This lecture example concerns a monooxygenase from Bauldia sp., the target, and a small designed protein, the binder.

Target sequence: MRQTICFTIPLLPGATDVDRDEMLACWRGDRATQHRASRARHGITREATWIQQTPMGDVAIVLLESDDLAASLSGIAASDEPFDAWFRSHVKTVHGVDLAAGMHLPEQILDYAA

Starting binder sequence: MERFSPEFLERFRRAIEEYSGRAYENLSEESLRASAERILENGPKNAEKSRLLRILYEMILRYFR

The predicted pose of the binder on its target:
Amino acid sequence: MRQTICFTIPLLPGATDVDRDEMLACWRGDRATQHRASRARHGITREATWIQQTPMGDVAIVLLESDDLAASLSGIAASDEPFDAWFRSHVKTVHGVDLAAGMHLPEQILDYAA
Amino acid sequence: MERFSPEFLERFRRAIEEYSGRAYENLSEESLRASAERILENGPKNAEKSRLLRILYEMILRYFR
Repeated sequence: MRQTICFTIPLLPGATDVDRDEMLACWRGDRATQHRASRARHGITREATWIQQTPMGDVAIVLLESDDLAASLSGIAASDEPFDAWFRSHVKTVHGVDLAAGMHLPEQILDYAA
Repeated sequence: MERFSPEFLERFRRAIEEYSGRAYENLSEESLRASAERILENGPKNAEKSRLLRILYEMILRYFR
């Protein structure tokens, strides 16, 4: 069955414009092609990212969907594909997080759809 | 030549955690250096966007004085 998660990941101070620019670059051109290929390779069927300003600093809000989310995340963490390696480097740059080390999934506490 | 000493970057990390109330897991010296460099490059106008950025920007300016 399709799995959906939504989580926050803090941005390092000063990194917001970098994250915005790099994510917006995925909307068109060669970067969009590479991004779509990466997400298809890892079974991710939807990905969306927001930036929210908070009193404690900016955060990225990430939504991911996959039929096997654990496999999808493991694949991105371990992949040798150039775009995937770039993506892990980007995450390290703007969040200070090493995706190769894994992450804890959020707990879903409500799911309403009309 | 590294612009920021490891000792400064450790103080920078502590300030981030103290003033944001966040713990950033496994922050590397490389990530801290990049953050400090970006804050300095973004300048004083960007630093006024939040109390955290203002504090960190002032730390960086004092380091170079």

No binding was measured for anything described here: the structures and the effects of every swap are computed predictions.

The Leu53→Phe variant was set against the parent sequence, here still the starting binder, and its predicted binding to the target was found to be inferior. Position 53 is in the binder's fourth helix, where the parent's leucine packed against the target's Pro13. With phenylalanine in its place, the model did not settle on a reliable arrangement, so the new contacts cannot be read. Phenylalanine is just as greasy as leucine but larger, so a likely reason is that the added bulk suited this spot poorly. The parent kept Leu53.

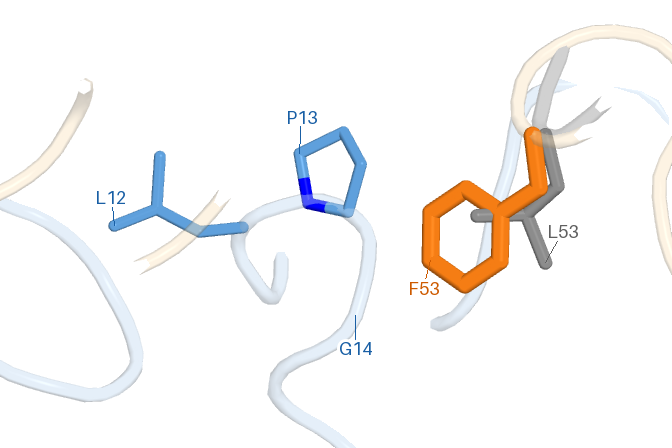
Leu53→Phe, with the old side chain in gray, the new one in orange and the target's Leu12, Pro13 and Gly14 in blue; the variant is laid onto the earlier design's pose. Here and below, any dashes link polar atoms that lie close in one sampled model; a bond that most other predictions lack is treated as absent in the text.

When Glu30→Pro was applied to the binder, binding was predicted to stay flat. This residue is in the second helix, and neither the glutamate nor the proline made a lasting contact with the target. Proline cannot donate a backbone hydrogen bond as other residues do, which often makes it risky in a helix, yet no penalty appeared here. The simplest inference is that there was no contact at this position to lose. The swap was not carried forward.

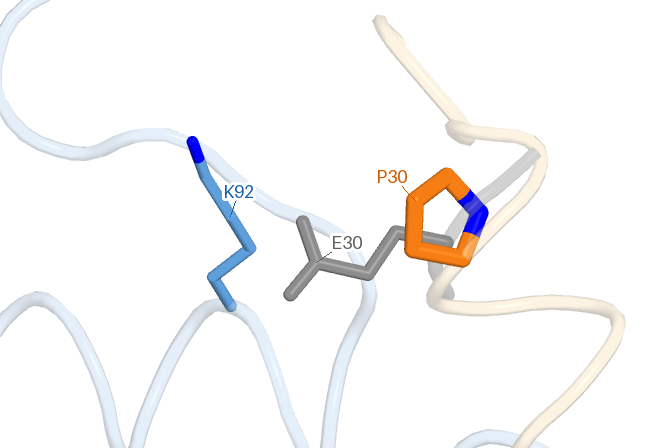
Glu30→Pro, shown with the target's Lys92.

The Tyr24→Leu variant was predicted to leave this binder just as able to bind the target. Tyr24 is in a loop of the binder. In the parent sequence it packed against the target's Pro10 and Leu12, and its side chain hydrogen-bonded to the backbone of Leu11. Leucine has no hydroxyl group and kept none of these contacts steadily. The contacts alone would suggest a loss, so they do not explain the flat result; perhaps the tyrosine's contacts counted for little in the prediction. Tyr24 stayed in the parent.

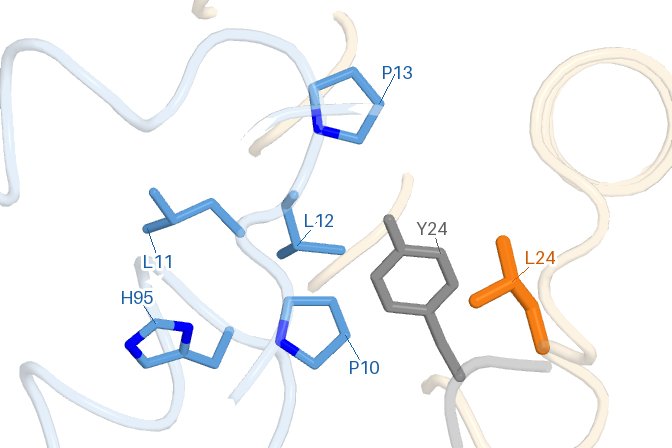
Tyr24→Leu, shown with the target's Pro10, Leu11, Leu12, Pro13 and His95.

The Leu27→Val variant's grip on the target was predicted to be much tighter than before. Position 27 is in the same binder loop. The leucine had packed against the target's Leu12 and Gly96, whereas the smaller valine kept only Gly96. Elsewhere, the binder's Tyr24 lost its packing against Pro10. On paper the variant had fewer contacts, so they do not account for the gain. One cautious inference is that a smaller greasy side chain fitted better beside glycine, which has no side chain of its own. This swap was carried forward, and Val27 became part of the parent sequence.

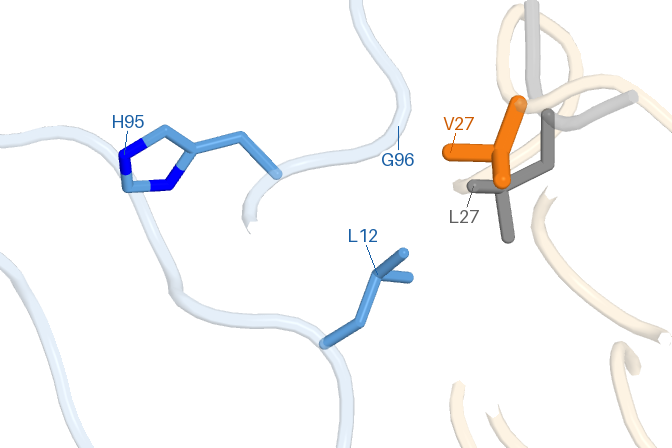
Leu27→Val, shown with the target's Leu12, His95 and Gly96.

The Tyr19→Phe variant was set against this new parent sequence, and its predicted binding was found to be indistinguishable. Tyr19, in the first helix, packed against the target's Met56 and hydrogen-bonded through its side chain to the backbone of Pro55. Phenylalanine is tyrosine without the hydroxyl, so the hydrogen bond went while the packing on Met56 remained. The inference is that the greasy ring mattered more here than the polar group. The parent kept its tyrosine.

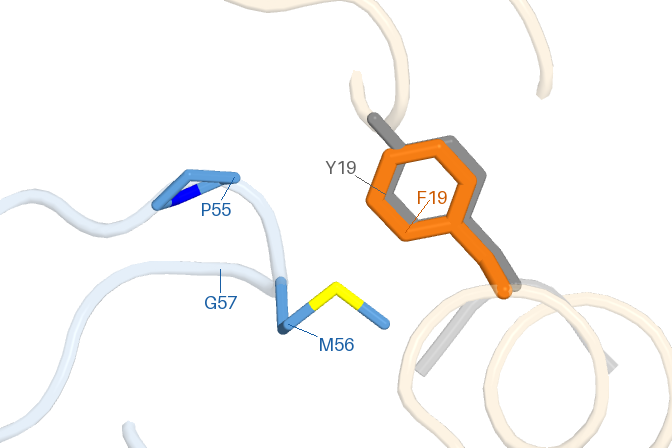
Tyr19→Phe, shown with the target's Pro55, Met56 and Gly57.

When Arg38→His was applied to the binder, binding was predicted to go down. Arg38 is in the second helix and packed against the target's Gly14 and Val18. Histidine packed against the same two residues, so the listed contacts do not separate the two versions. What did change was the side chain itself: histidine is shorter than arginine and usually carries little or no charge near neutral pH. Losing that length and charge is a plausible reason for the drop. Arg38 was retained.

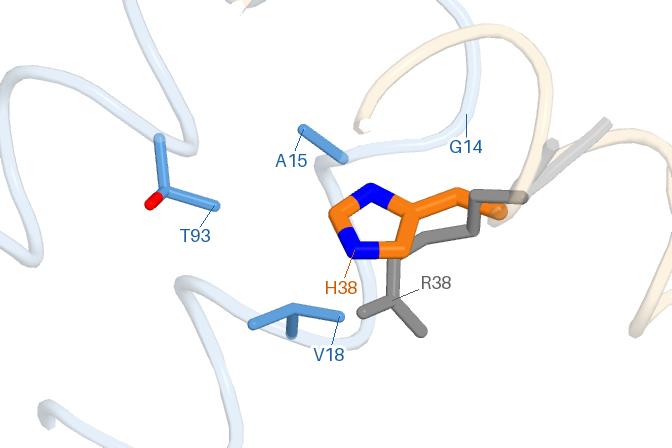
Arg38→His, shown with the target's Gly14, Ala15, Val18 and Thr93.

The Ser20→Val variant was predicted to leave this binder far less able to bind the target. Ser20 is near the end of the first helix, where it only grazed the target's Met56. Valine packed against that methionine properly, which looks like an improvement on a contact list. The prediction disagreed, and the contacts do not say why. Valine is greasier and bulkier than serine, and either property may have been unwelcome. Serine stayed.

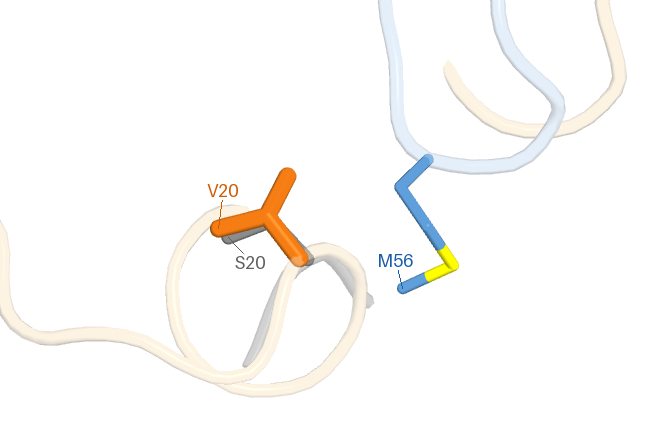
Ser20→Val, shown with the target's Met56.

The Ser20→Ile variant's grip on the target was predicted to be looser than before. Isoleucine, like valine, gained packing against Met56. The binder's Asn42 also gained a side-chain hydrogen bond to the backbone of Gly14, while its Arg22 lost its packing against Pro10. These mixed changes do not settle the matter, but the outcome again fits a preference for a small, polar residue. The fall was less severe than with valine, so size alone cannot be the whole story. Ser20 remained in the parent.

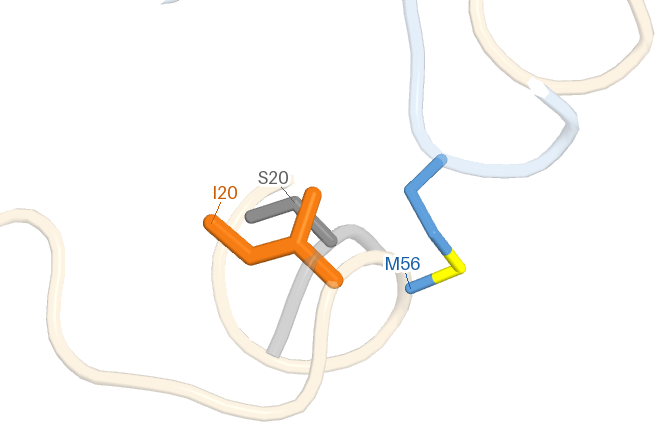
Ser20→Ile, shown with the target's Met56.

The Arg38→Trp variant was set against the parent sequence, and its predicted binding was found to be far inferior. This was the second swap tried at position 38, where arginine packed against the target's Gly14 and Val18. No dependable placement emerged for tryptophan, so its contacts are unknown. Tryptophan is large, aromatic and uncharged. Together with the histidine result, this suggests that an aromatic ring was a poor substitute for arginine's flexible, positively charged chain. The parent kept arginine.

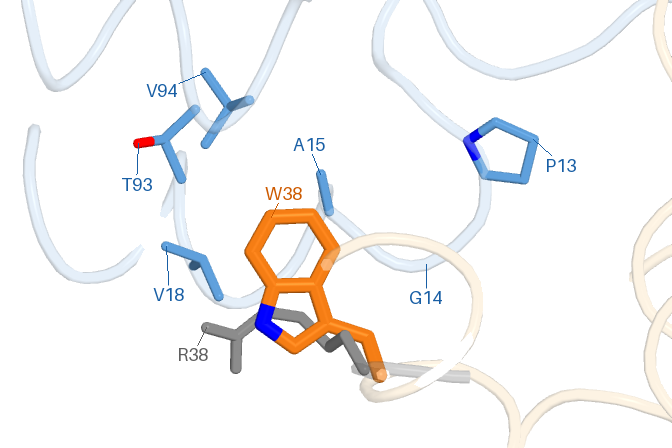
Arg38→Trp, shown with the target's Pro13, Gly14, Ala15, Val18, Thr93 and Val94.

When Ala34→Ile was applied to the binder, binding was predicted to go up. Ala34, in the second helix, had no steady contact with the target. Isoleucine is larger and greasier, and it packed against the target's Thr93. At the same time, the binder's Arg38 gained hydrogen bonds to both the backbone and the side chain of Thr93. A reasonable inference is that the extra greasy surface helped, perhaps along with the new arginine bonds. Ile34 joined Val27 in the parent sequence.

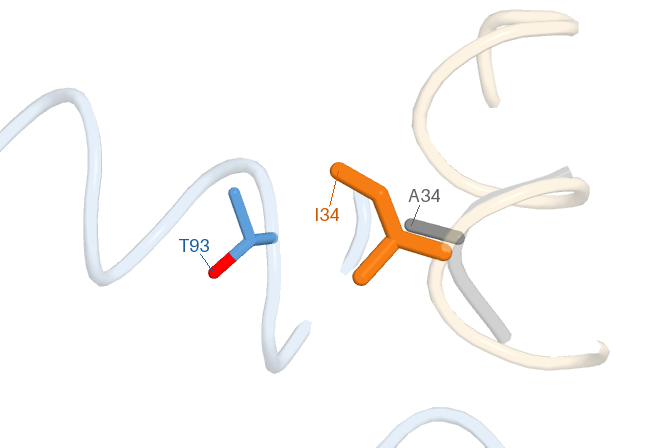
Ala34→Ile, shown with the target's Thr93.

The Leu56→Lys variant was predicted to leave this binder far less able to bind the target. Leu56 is in the fourth helix and packed against the target's Pro13. The model gave lysine no trustworthy position. Lysine is positively charged, and a charge is generally a poor replacement for a greasy side chain resting on proline, which probably explains the large drop. Leu56 was kept.

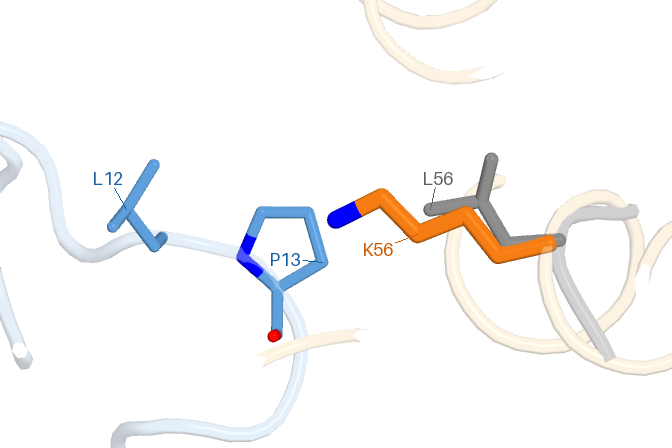
Leu56→Lys, shown with the target's Leu12 and Pro13; the variant is laid onto the earlier design's pose.

The Asn46→Leu variant's grip on the target was predicted to be much looser than before. Asn46, in the third helix, made only slight contact with the target's Asp17. The leucine version could not be modelled with confidence, so there is no new contact to compare. Asparagine is polar and leucine is not, so a likely reason is that a greasy side chain was out of place near a negatively charged aspartate. The asparagine stayed.

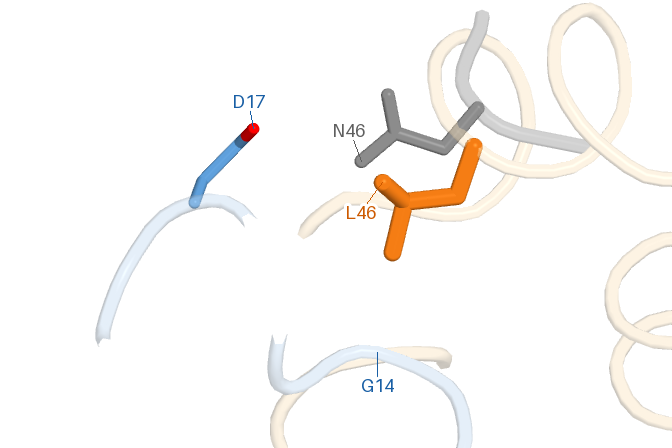
Asn46→Leu, shown with the target's Gly14 and Asp17; the variant is laid onto the earlier design's pose.

The Ser35→Phe variant was set against the parent sequence, and its predicted binding was found to be far inferior. Ser35, in the second helix, hydrogen-bonded through its side chain to the backbone of the target's Pro13. Phenylalanine cannot make that bond with its side chain, and it is much larger. Its modelled position was unreliable, but the loss of a small polar group in exchange for a bulky ring is a plausible cause. Ser35 was retained.

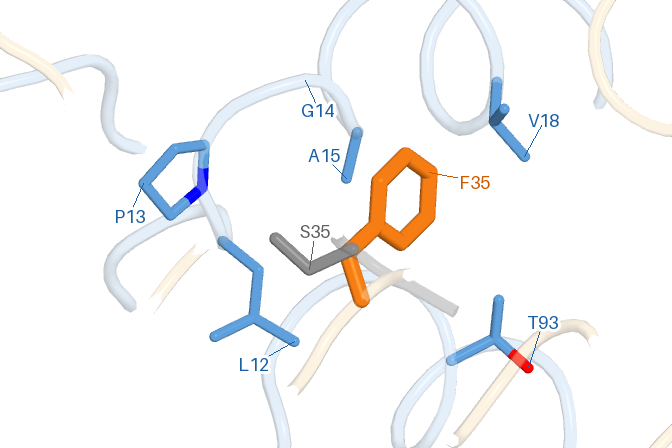
Ser35→Phe, shown with the target's Leu12, Pro13, Gly14, Ala15, Val18 and Thr93.

When Leu52→Ile was applied to the binder, binding was predicted to stay flat. Leu52 is in the fourth helix and came only marginally into contact with the target's Pro13; isoleucine made no steady contact at all. The two side chains are equally greasy and the same size, differing only in where they branch, so a small effect is unsurprising. The parent kept leucine.

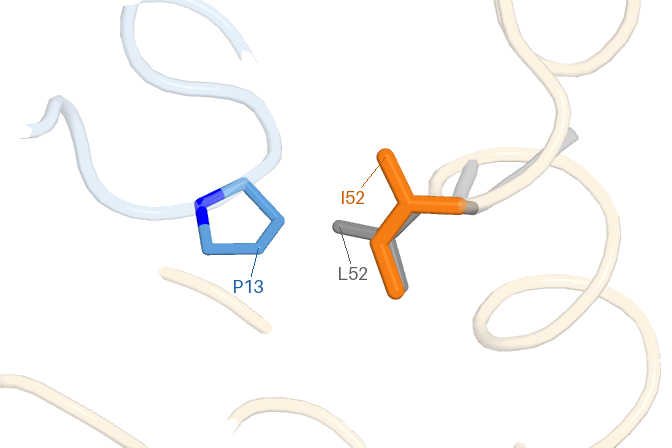
Leu52→Ile, shown with the target's Pro13.

The Lys49→Arg variant was predicted to leave this binder better able to bind the target. Lys49, in the third helix, had made no steady contact. Both residues are positively charged, but arginine formed a salt bridge with the target's Asp17. It also came close to the target's Arg20, a like charge that may have offset some of the benefit. Elsewhere, the binder's Asn42 gained a side-chain hydrogen bond to the backbone of Gly14. The salt bridge is the most likely reason for the gain. Arg49 was carried forward alongside Val27 and Ile34.

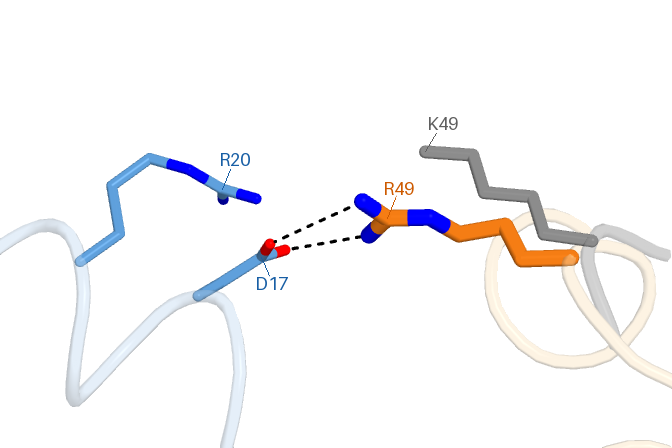
Lys49→Arg, shown with the target's Asp17 and Arg20.

The Phe12→Tyr variant's grip on the target was predicted to be looser than before. Phe12, in the first helix, had no steady contact with the target, and tyrosine managed only a faint one with Pro13. Meanwhile the binder's Arg38 lost its hydrogen bond to the side chain of Thr93, and Asn42 lost its bond to the backbone of Gly14. Those losses fit the weaker prediction, though how one added hydroxyl led to them is unclear. Phe12 stayed.

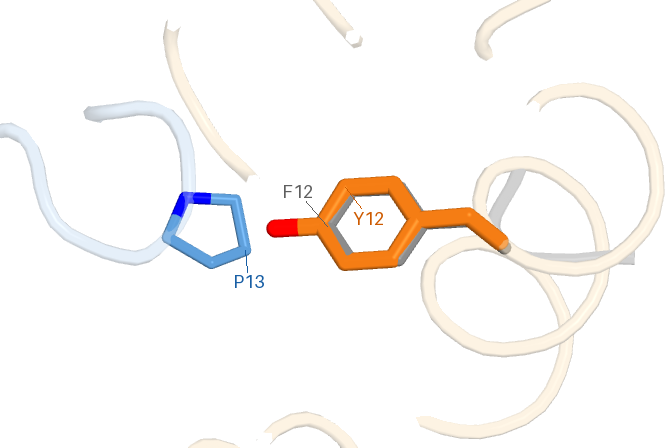
Phe12→Tyr, shown with the target's Pro13.

The Arg11→Lys variant was set against the parent sequence, and its predicted binding was found to be indistinguishable. Position 11 is in the first helix, and neither side chain made steady contact with the target. The positive charge was also preserved, so little was expected to change. The parent kept arginine.

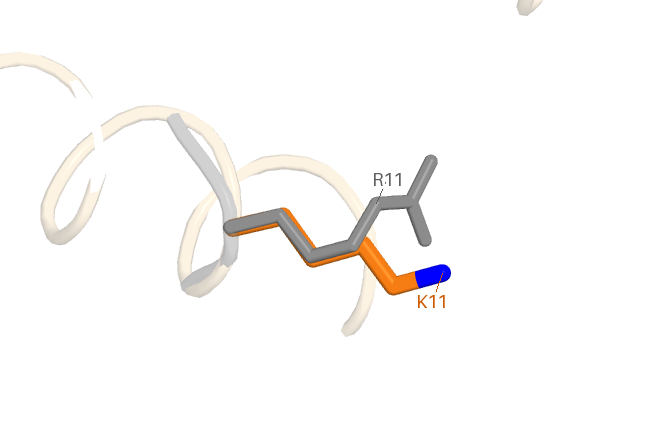
Arg11→Lys, with no target residue close enough to be drawn.

The best design overall was therefore the parent carrying Leu27→Val, Ala34→Ile and Lys49→Arg, predicted to bind far better than the starting binder.

Final binder sequence: MERFSPEFLERFRRAIEEYSGRAYENVSEESLRISAERILENGPKNAERSRLLRILYEMILRYFR

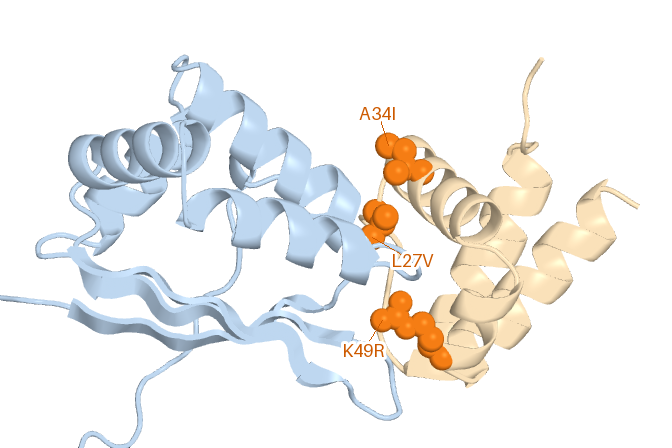
The whole final complex, with the target in pale blue, the binder in pale orange and the side chains that differ from the start as orange spheres.

What does this target want from a binder? The predictions favor a greasy patch over the target's Pro13, supplied by the binder's Ile16, Ile39, Leu53 and Leu56. Of these, only the two leucines were tested: phenylalanine at 53 and lysine at 56 were both predicted to hurt, so bulky rings at the first and charge at the second are best avoided. Ser35, which bonds to the backbone of Pro13, should stay small and polar rather than become a large aromatic.

Beside this patch, the predictions favor arginine at 38, facing Gly14, Val18 and Thr93, over either histidine or tryptophan. A greasy isoleucine at 34 is favored against Thr93, and a compact valine at 27 against Gly96, although the contacts leave valine's advantage largely unexplained. Near the target's Asp17, they favor arginine at 49 and a polar residue such as asparagine, not leucine, at 46.

At the edge near Met56, an aromatic ring at 19 appears to be enough, with or without its hydroxyl. Serine at 20 is favored over valine or isoleucine, even though both packed more fully on the methionine. Phenylalanine at 12 is favored over tyrosine despite touching nothing on the target. Positions 11, 24, 30 and 52 tolerated the single swap tried at each, which does not show that they would tolerate others. The broader lesson is that a longer contact list does not guarantee a better prediction: the size, charge and polarity of each side chain must also suit its surroundings.